The target was a DinB family protein from Scopulibacillus.

Target sequence: MNEALLFKQLNFWRNRTLAILDETTEEEADKMREGFSNNIRWNLGHILVIHDRLLLSLAGEPSSVPDSYVAYFNKGTSPADWEDAPPTLTELRGKLEAQPMKLEEVLTGRLEEKLVTPLKGMETVKEMIAFAPTHEAMHVGTILGLKKSL

Starting binder sequence: SAFIAFAKKQAAKAAASDEVEDEGSLDIDNETMVKVYIVHAKRDLAKNKGDKALRKKILKDIKELKKLLKIFKRVNPRKEKIRKKRKKKKGQ

Structure prediction before any mutation:
């Protein structure tokens, strides 16, 4: 898969995420549903934070998301444990929209570089770029499930 | 930092639980993230030779991250034996 196709996949799934966000109110984003340990807001922030970690931090680059987002959206967090007001949908939208362009700017021409440390058998930036959309797609599926339960 | 505070909470949860981490997760695990933060901190230390206050903070963070790494690598003897078996190396 060539470089252009990898970034096209990232953009395809991000555009679906943005479309779903645009159909979501702040109240809907915060709803907790039986059977889910998170909500729509958490899933949107989690997509953003994990892409930053997989594609910037593991590529040896500085994070482009606020460091405070770790307390809201990292693996192992939950809306039930949030102590302060989380980021708004407007704030998340701006960062989600900007992220694919930042990733392409930083990673173009670097696909054969090794990650800072291997993760799940992946060793190169190319492998991680190919993987990251699958993580987003899974969480898009979760968001769609949460929306249909509302 | 916010990550160190988060990682301390996660380490405390791990110490209070006998549950095994979900190996099917698509996320970055805490051990891997701590390793990444240590690498970045060491690079920041190398880039900031003349800033005593910043270097002191970075060195303190590295010390904390190394403690956290030991915790996330540490398993009880039963959990560690299970992890080693999963690398599919068997004795004779």
């Amino acid at each position: 898969m060539n470089e252009a196709l990898l970034f096209k996949q990232l953009n395809f799934w991000r555009n679906r995420t943005l479309a779903i966000l645009d159909e979501t109110t702040e109240e809907e984003a915060d709803k907790m549903r039986e059977g889910f340990s998170n909500n729509i807001r958490w899933n949107l922030g989690h997509i953003l934070v994990i892409h930053d970690r997989l594609l910037l931090s593991l590529a040896g680059e500085p994070s482009s998301v606020p460091d405070s987002y770790v307390a809201y959206f990292n693996k192992g967090t939950s809306p039930a444990d949030w102590e302060d007001a989380p980021p708004t949908l407007t704030e998340l939208r701006g960062k989600l929209e900007a992220q694919p362009m930042k990733l392409e700017e930083v990673l173009t021409g670097r696909l054969e570089e090794k990650l800072v440390t291997p993760l799940k058998g992946m060793e190169t930036v190319k492998e991680m770029i190919a993987f990251a959309p699958t993580h987003e797609a899974m969480h898009v599926g979760t968001i769609l499930g949460l929306k249909k339960s509302l | 930092s916010a990550f160190i505070a988060f990682a301390k909470k996660q380490a405390a949860k791990a110490a209070a639980s006998d549950e095994v981490e979900d190996e099917g997760s698509l996320d970055i695990d805490n051990e891997t993230m701590v390793k990444v933060y240590i690498v970045h901190a060491k690079r920041d230390l190398a880039k900031n030779k003349g800033d005593k206050a910043l270097r002191k903070k970075i060195l303190k963070d590295i010390k904390e991250l190394k403690k956290l790494l030991k915790i996330f690598k540490r398993v009880n003897p039963r959990k560690e034996k299970i992890r080693k078996k999963r690398k599919k190396k068997k004795g004779q």

All structures and binding effects described here were inferred by computation, not observed in experiments.

## Trial 1

The starting binder, serving as the template, received F6H, K13R, L26M and Y37E. The modelled interaction stayed about as strong, and the edits were not kept.

In helix 1, F6 had packed against target V70, N74 and T77. Histidine gave up T77 but hydrogen-bonded to N74 and the K75 backbone, while R13 reached the target's G76 backbone and D81. In the loop, M26 extended leucine's contacts with target F131 and M138 to T134 and H135. In helix 2, E37 replaced a hydrogen bond to target R53 with a salt bridge. Binder I28 lost target L58, however, and gains and losses may have cancelled.

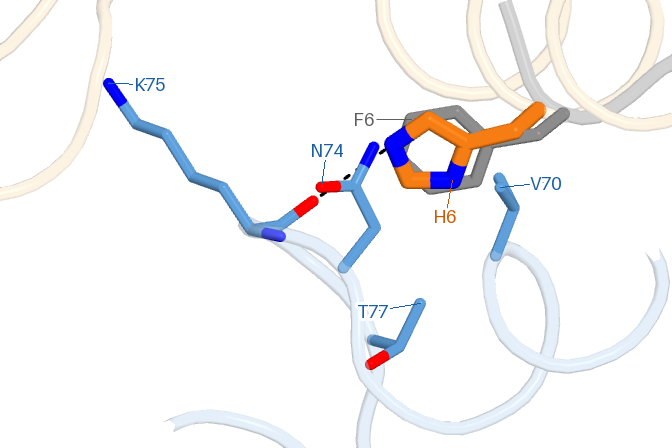
F6H beside target V70, N74, K75 and T77, with the old side chain gray, the new one orange and target residues blue. Dashes in these pictures mark polar contacts in a single prediction; the text goes by what most predictions agree on, which may be fewer bonds.

## Trial 2

F6D, K9R, Q10L and I28K made the modelled interaction far weaker and were discarded.

No reliable pose emerged. Binder K9 and Q10 had made little contact, but F6 had covered target V70, and loop residue I28 had lain against target R53, L54, L58 and L119. Placing charges against these largely nonpolar surfaces was probably costly.

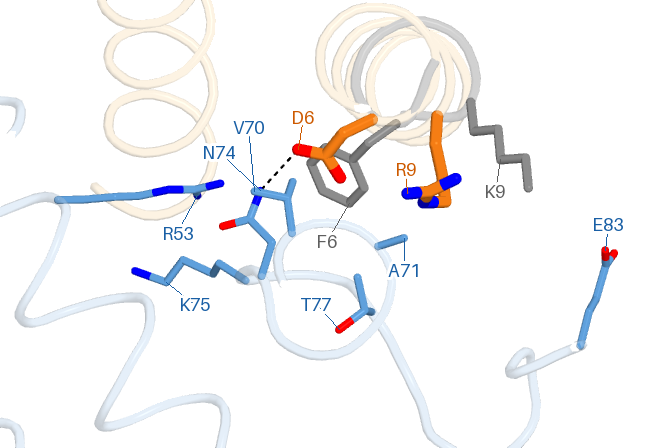
F6D and K9R with target R53, V70, N74 and T77.

## Trial 3

With A2V, Q10R, S25D and Y37F, the modelled interaction weakened sharply, so the template stood.

Valine still touched target D67 but lacked A2's backbone hydrogen bond to it. Phenylalanine, having no hydroxyl, lost Y37's bond to target R53. Binder R10 and D25 only grazed the target, and binder T32 left target L119. No single loss could be blamed.

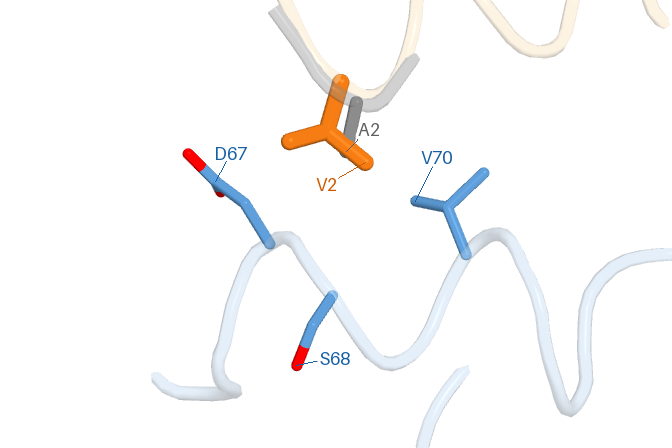
A2V near target D67, S68 and V70.

## Trial 4

The pair D27Y and Y37E was rejected after a large drop in modelled strength.

The binder's loop residue D27 had hydrogen-bonded to target H46 and H135 and, through its backbone, to K120. Tyrosine retained only packing against target K75. Since E37 formed the same salt bridge to target R53 that had been tolerated in trial 1, removing the carboxylate from the histidines was the likelier cause.

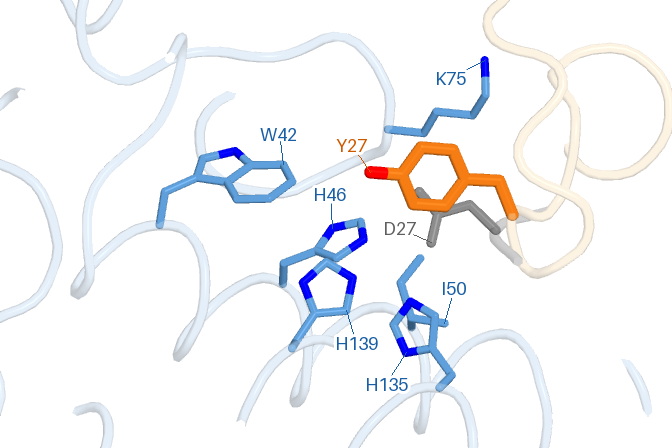
D27Y among target H46, K75, H135 and H139.

## Trial 5

A2K, K13E, D27M and I28V left the modelled interaction much weaker, and none was retained.

The binder could not be placed with confidence. Methionine could not reproduce D27's bonds to the target histidines, and valine offered less reach than I28 toward the target leucines. The charge changes in helix 1 may also have contributed.

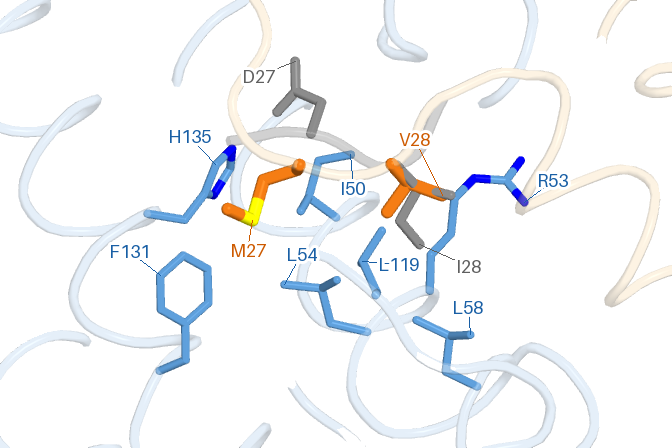
D27M and I28V with target L54, L58, L119 and H135.

## Trial 6

Next came S1E and F6N. The modelled interaction became far weaker, leaving the template unchanged.

Again the pose was uncertain. Binder S1 had only brushed target D67, although glutamate could repel that acid. Asparagine, small and polar, was probably a poor substitute for the F6 ring over target V70.

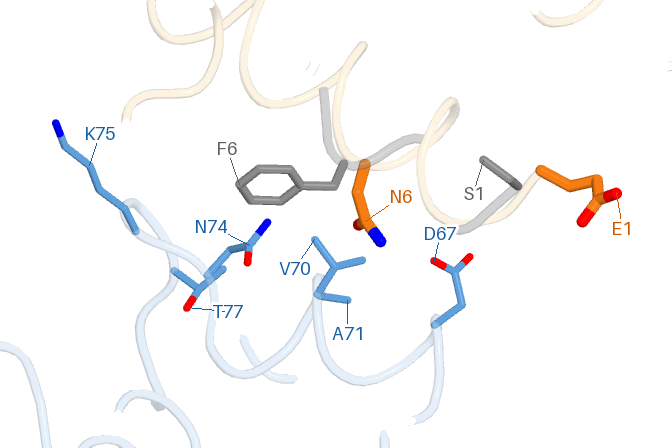
F6N and S1E, laid onto the template's pose, near target D67, V70, N74 and T77.

## Trial 7

Combining Y37E, H40F, R43M and K49P greatly weakened the modelled interaction, and the set was dropped.

In helix 2, H40 and R43 had hydrogen-bonded to the target backbone at S57 and G60, respectively. Their nonpolar replacements could not: F40 merely packed against target G60 and E61, and M43 made no lasting contact. Binder E37 scarcely reached target R53, while position 49 remained off the interface.

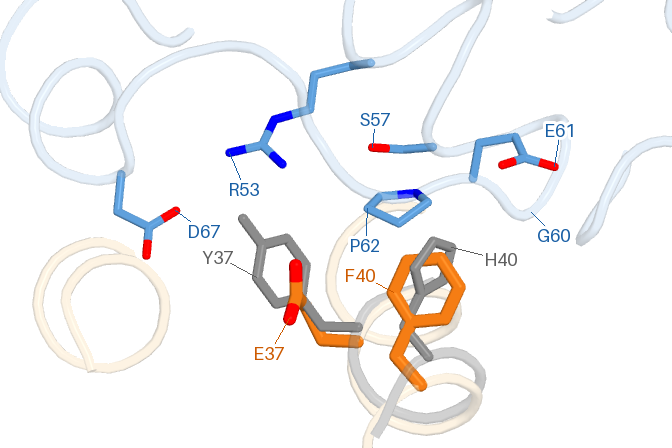
H40F and Y37E with target R53, S57, G60 and E61.

## Trial 8

A2F, Q10N, L26H and D29S produced a far weaker modelled interaction and were set aside.

Without a dependable pose, only the old contacts offered clues. Binder L26 had rested on target F131 and M138, a greasy patch that may suit histidine poorly, and phenylalanine added considerable bulk beside target D67. Binder Q10 and D29 had been peripheral.

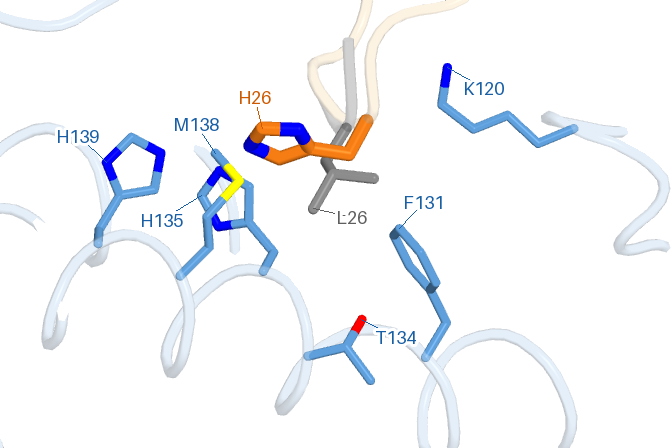
L26H beside target F131, T134, H135 and M138.

## Trial 9

The modelled interaction weakened with S25N and H40F, so neither was carried forward.

Binder N25 gained a backbone hydrogen bond to target K120. F40 packed against target S57 and G60 but lost histidine's bond to the S57 backbone and its contact with E61. As in trial 7, a ring without a hydrogen-bond donor seemed insufficient here.

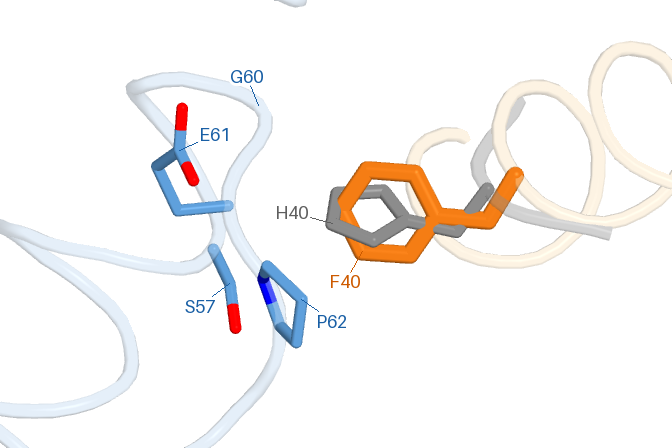
H40F next to target S57, G60, E61 and P62.

## Trial 10

S25D and M33E strengthened the modelled interaction, and this variant became the template.

In the loop, S25 had hardly touched target K75, whereas aspartate formed a salt bridge with it. In helix 2, E33 preserved methionine's packing against target R53 while adding a salt bridge to it and a hydrogen bond to N74. Both acids thus met positive partners, though S25D had not rescued the combination in trial 3.

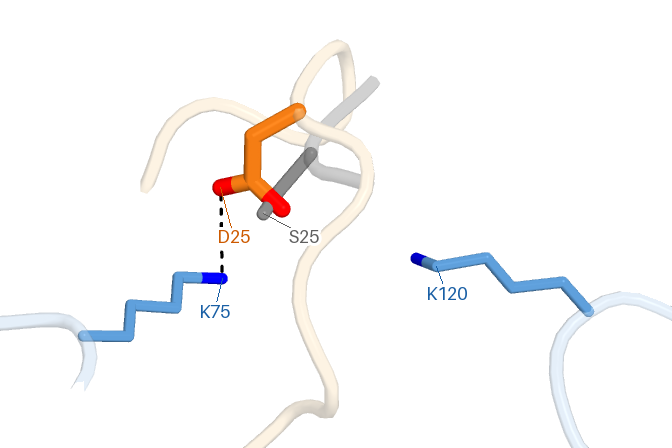
S25D near target K75 and K120.

## Trial 11

Adding A2I and N30Y left the modelled strength essentially unchanged, and the template was retained.

Isoleucine touched target D67, as alanine had. In helix 2, N30 had lacked a steady partner, while tyrosine packed against target K75 and hydrogen-bonded to its backbone and to N74. Binder D25 lost its packing against K75, possibly offsetting the gain.

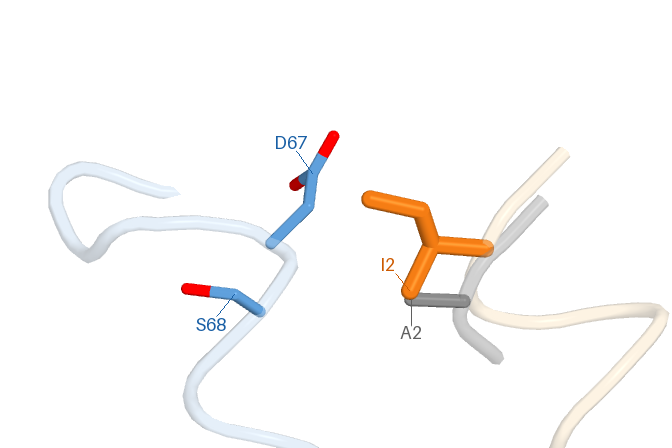
A2I beside target D67 and S68.

## Trial 12

After D27V and Y37L, the modelled interaction was far weaker, and both edits were abandoned.

Binder V27 still touched target K75 but bonded to none of H46, H135 or K120. L37 lost tyrosine's hold on target R53, and binder D25 lost its salt bridge to K75. Small or large, uncharged replacements for D27 had all accompanied steep predicted losses.

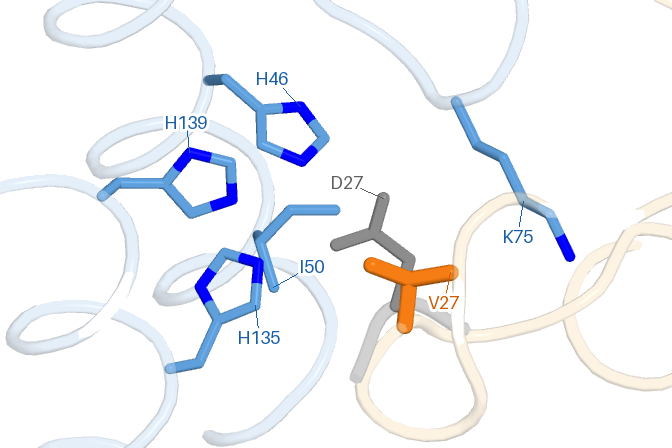
D27V among target H46, I50, K75 and H135.

## Trial 13

F3M, F6L, N30Y and P77A together gave a stronger modelled interaction, and all entered the template.

Binder L6 kept phenylalanine's contacts with target V70, N74 and T77, so an aromatic ring appeared dispensable. Y30 engaged target N74 and K75 as in trial 11. Elsewhere, the binder's A2 backbone bonded to target D67, and Q10 to the G76 backbone. Binder M3 only skimmed the surface, and A77, in helix 3, had no steady contact. Helix 1 may have seated better, but no edit could be credited alone.

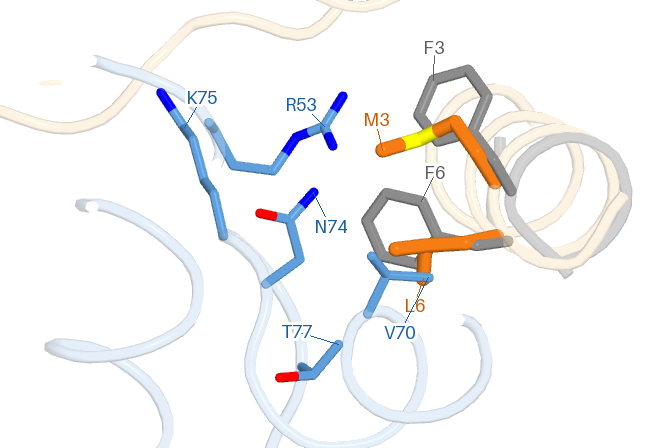
F6L and F3M with target R53, V70, N74 and T77.

## Trial 14

S17T and E33M weakened the modelled interaction and were not adopted.

Binder loop position 17 had no stable target contact before or after. Restoring M33 left packing against target R53 and N74 but removed the salt bridge and hydrogen bond, suggesting that glutamate had contributed to the predicted gain in trial 10.

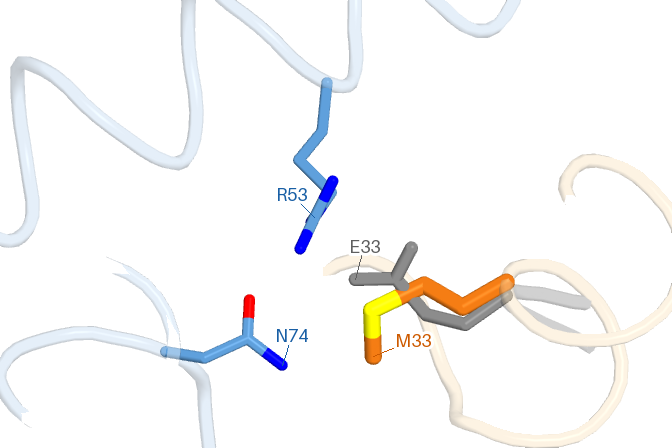
E33M beside target R53 and N74.

## Trial 15

With L6Y and D27E, the modelled interaction held roughly level, and the template stayed in place.

Binder E27 preserved aspartate's bonds to target H46, H135 and K120 and also reached H139, consistent with charge mattering more than exact length. Y6 added hydrogen bonds to target N74 and the K75 backbone, but binder A2 and Q10 lost theirs to target D67 and G76, perhaps cancelling the benefit.

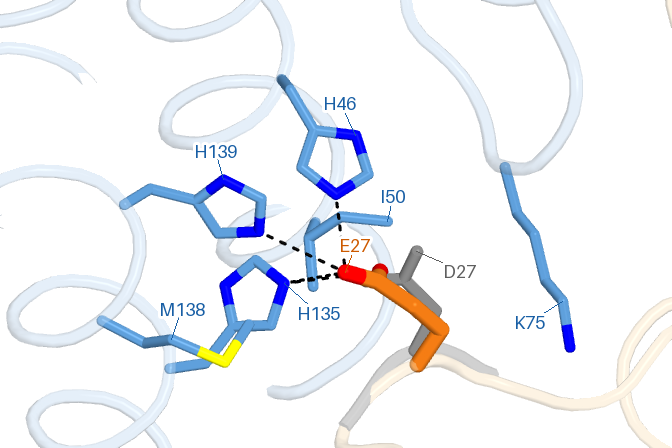
D27E among target H46, K75, H135 and H139.

## Trial 16

A2I and A7Y made the modelled interaction stronger and were taken into the template.

Binder I2 packed against target D67 without alanine's backbone bond, and Y7 just brushed target R53, where alanine had made no steady contact. Other binder residues shifted: M3 met target D67, L6 exchanged N74 and T77 for A71, and I28 exchanged R53 for L58. A2I had brought no net gain in trial 11, hinting at a role for Y7 or the altered background, but the contacts gave no clear explanation.

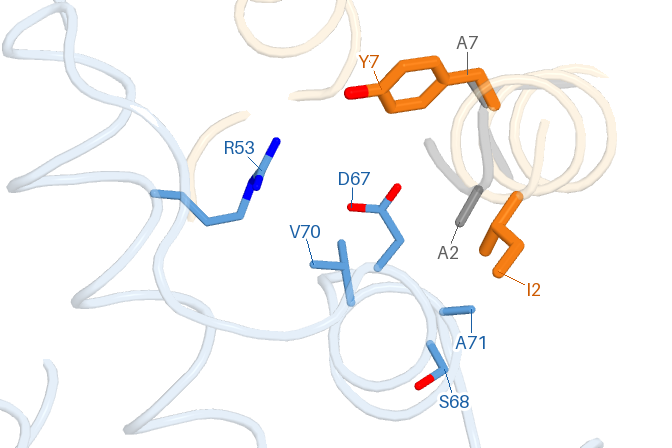
A2I and A7Y with target R53, D67, V70 and A71.

## Trial 17

The modelled interaction lost strength with L26Y and H40S, so the template was kept.

Binder Y26 retained target F131 and M138 but lost leucine's contact with H135, and neighbouring D27 lost its backbone bond to target K120. Serine was apparently too short to replace H40 against target S57, G60 and E61. Binder V36 also lost target L58.

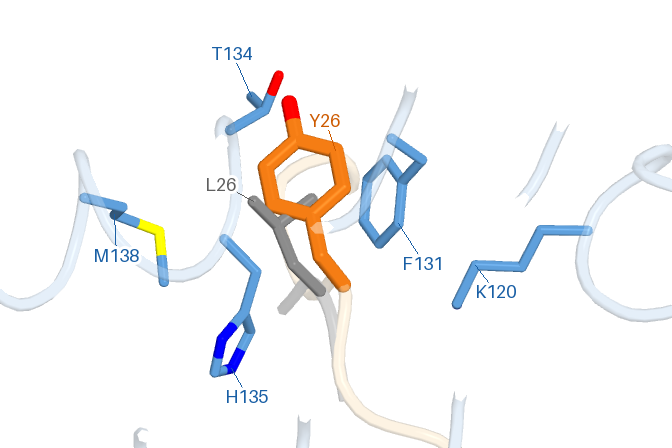
L26Y near target K120, F131, H135 and M138.

## Trial 18

L6M, Q10E, K13L and E33D weakened the modelled interaction substantially and were discarded.

Binder Q10 and K13 had donated hydrogen bonds to the target's G76 backbone, which glutamate and leucine could not do. M6 kept target V70 but lost A71. The shorter D33 preserved the salt bridge to target R53 but no longer bonded to N74, and neither did binder Y30. A new bond from binder Y7 to R53 evidently did not compensate.

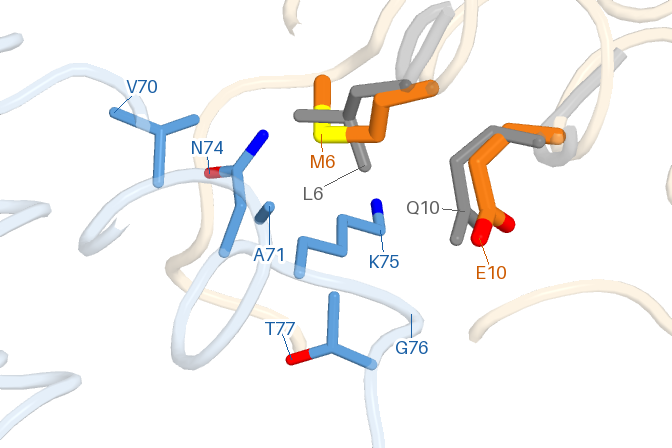
L6M and Q10E with target V70, A71, N74 and G76.

## The resulting design

The best design came from trial 16 and carried A2I, F3M, F6L, A7Y, S25D, N30Y, M33E and P77A. Its modelled interaction was far stronger than the starting binder's, with a confidently predicted interface.

Final binder sequence: SIMIALYKKQAAKAAASDEVEDEGDLDIDYETEVKVYIVHAKRDLAKNKGDKALRKKILKDIKELKKLLKIFKRVNARKEKIRKKRKKKKGQ

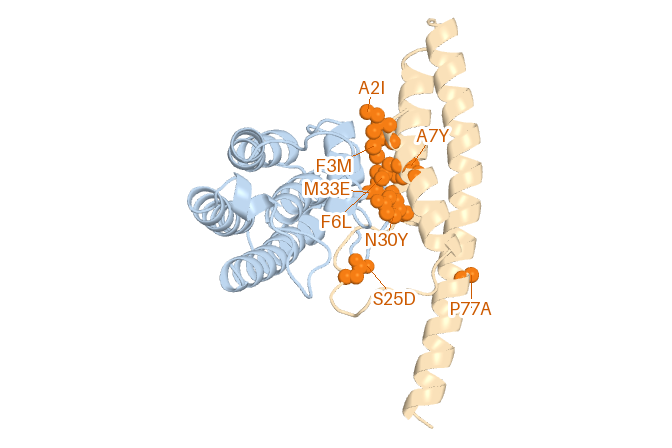
The final complex, with the target pale blue, the binder pale orange and side chains that differ from the start as orange spheres.

## What the predictions favored

In the binder's loop, the predictions favored an acid at position 27, aspartate or glutamate, facing target H46 and H135. They favored flanking it with aliphatic residues: leucine or methionine at 26 against target F131 and M138, and isoleucine at 28 against L58 and L119. D25 supplied a charge partner for target K75.

In helix 2, the preferred arrangement had glutamate at 33 spanning target R53 and N74, Y30 against N74 and K75, and the donors H40 and R43 at the target's S57 and G60 backbone. Binder T32, V36 and V39, never edited, covered target L119, L58 and V116. Helix 1 did best with I2 and M3 near target D67, leucine at 6 over V70, and donors at 10 and 13 facing G76.

The predictions argued against uncharged residues at binder position 27, aspartate or asparagine at 6, rings at 26, shortening or neutralizing E33, and removing the donors in either helix. Because edits were always combined, these preferences remained inferences, best supported at positions 27, 33 and 40.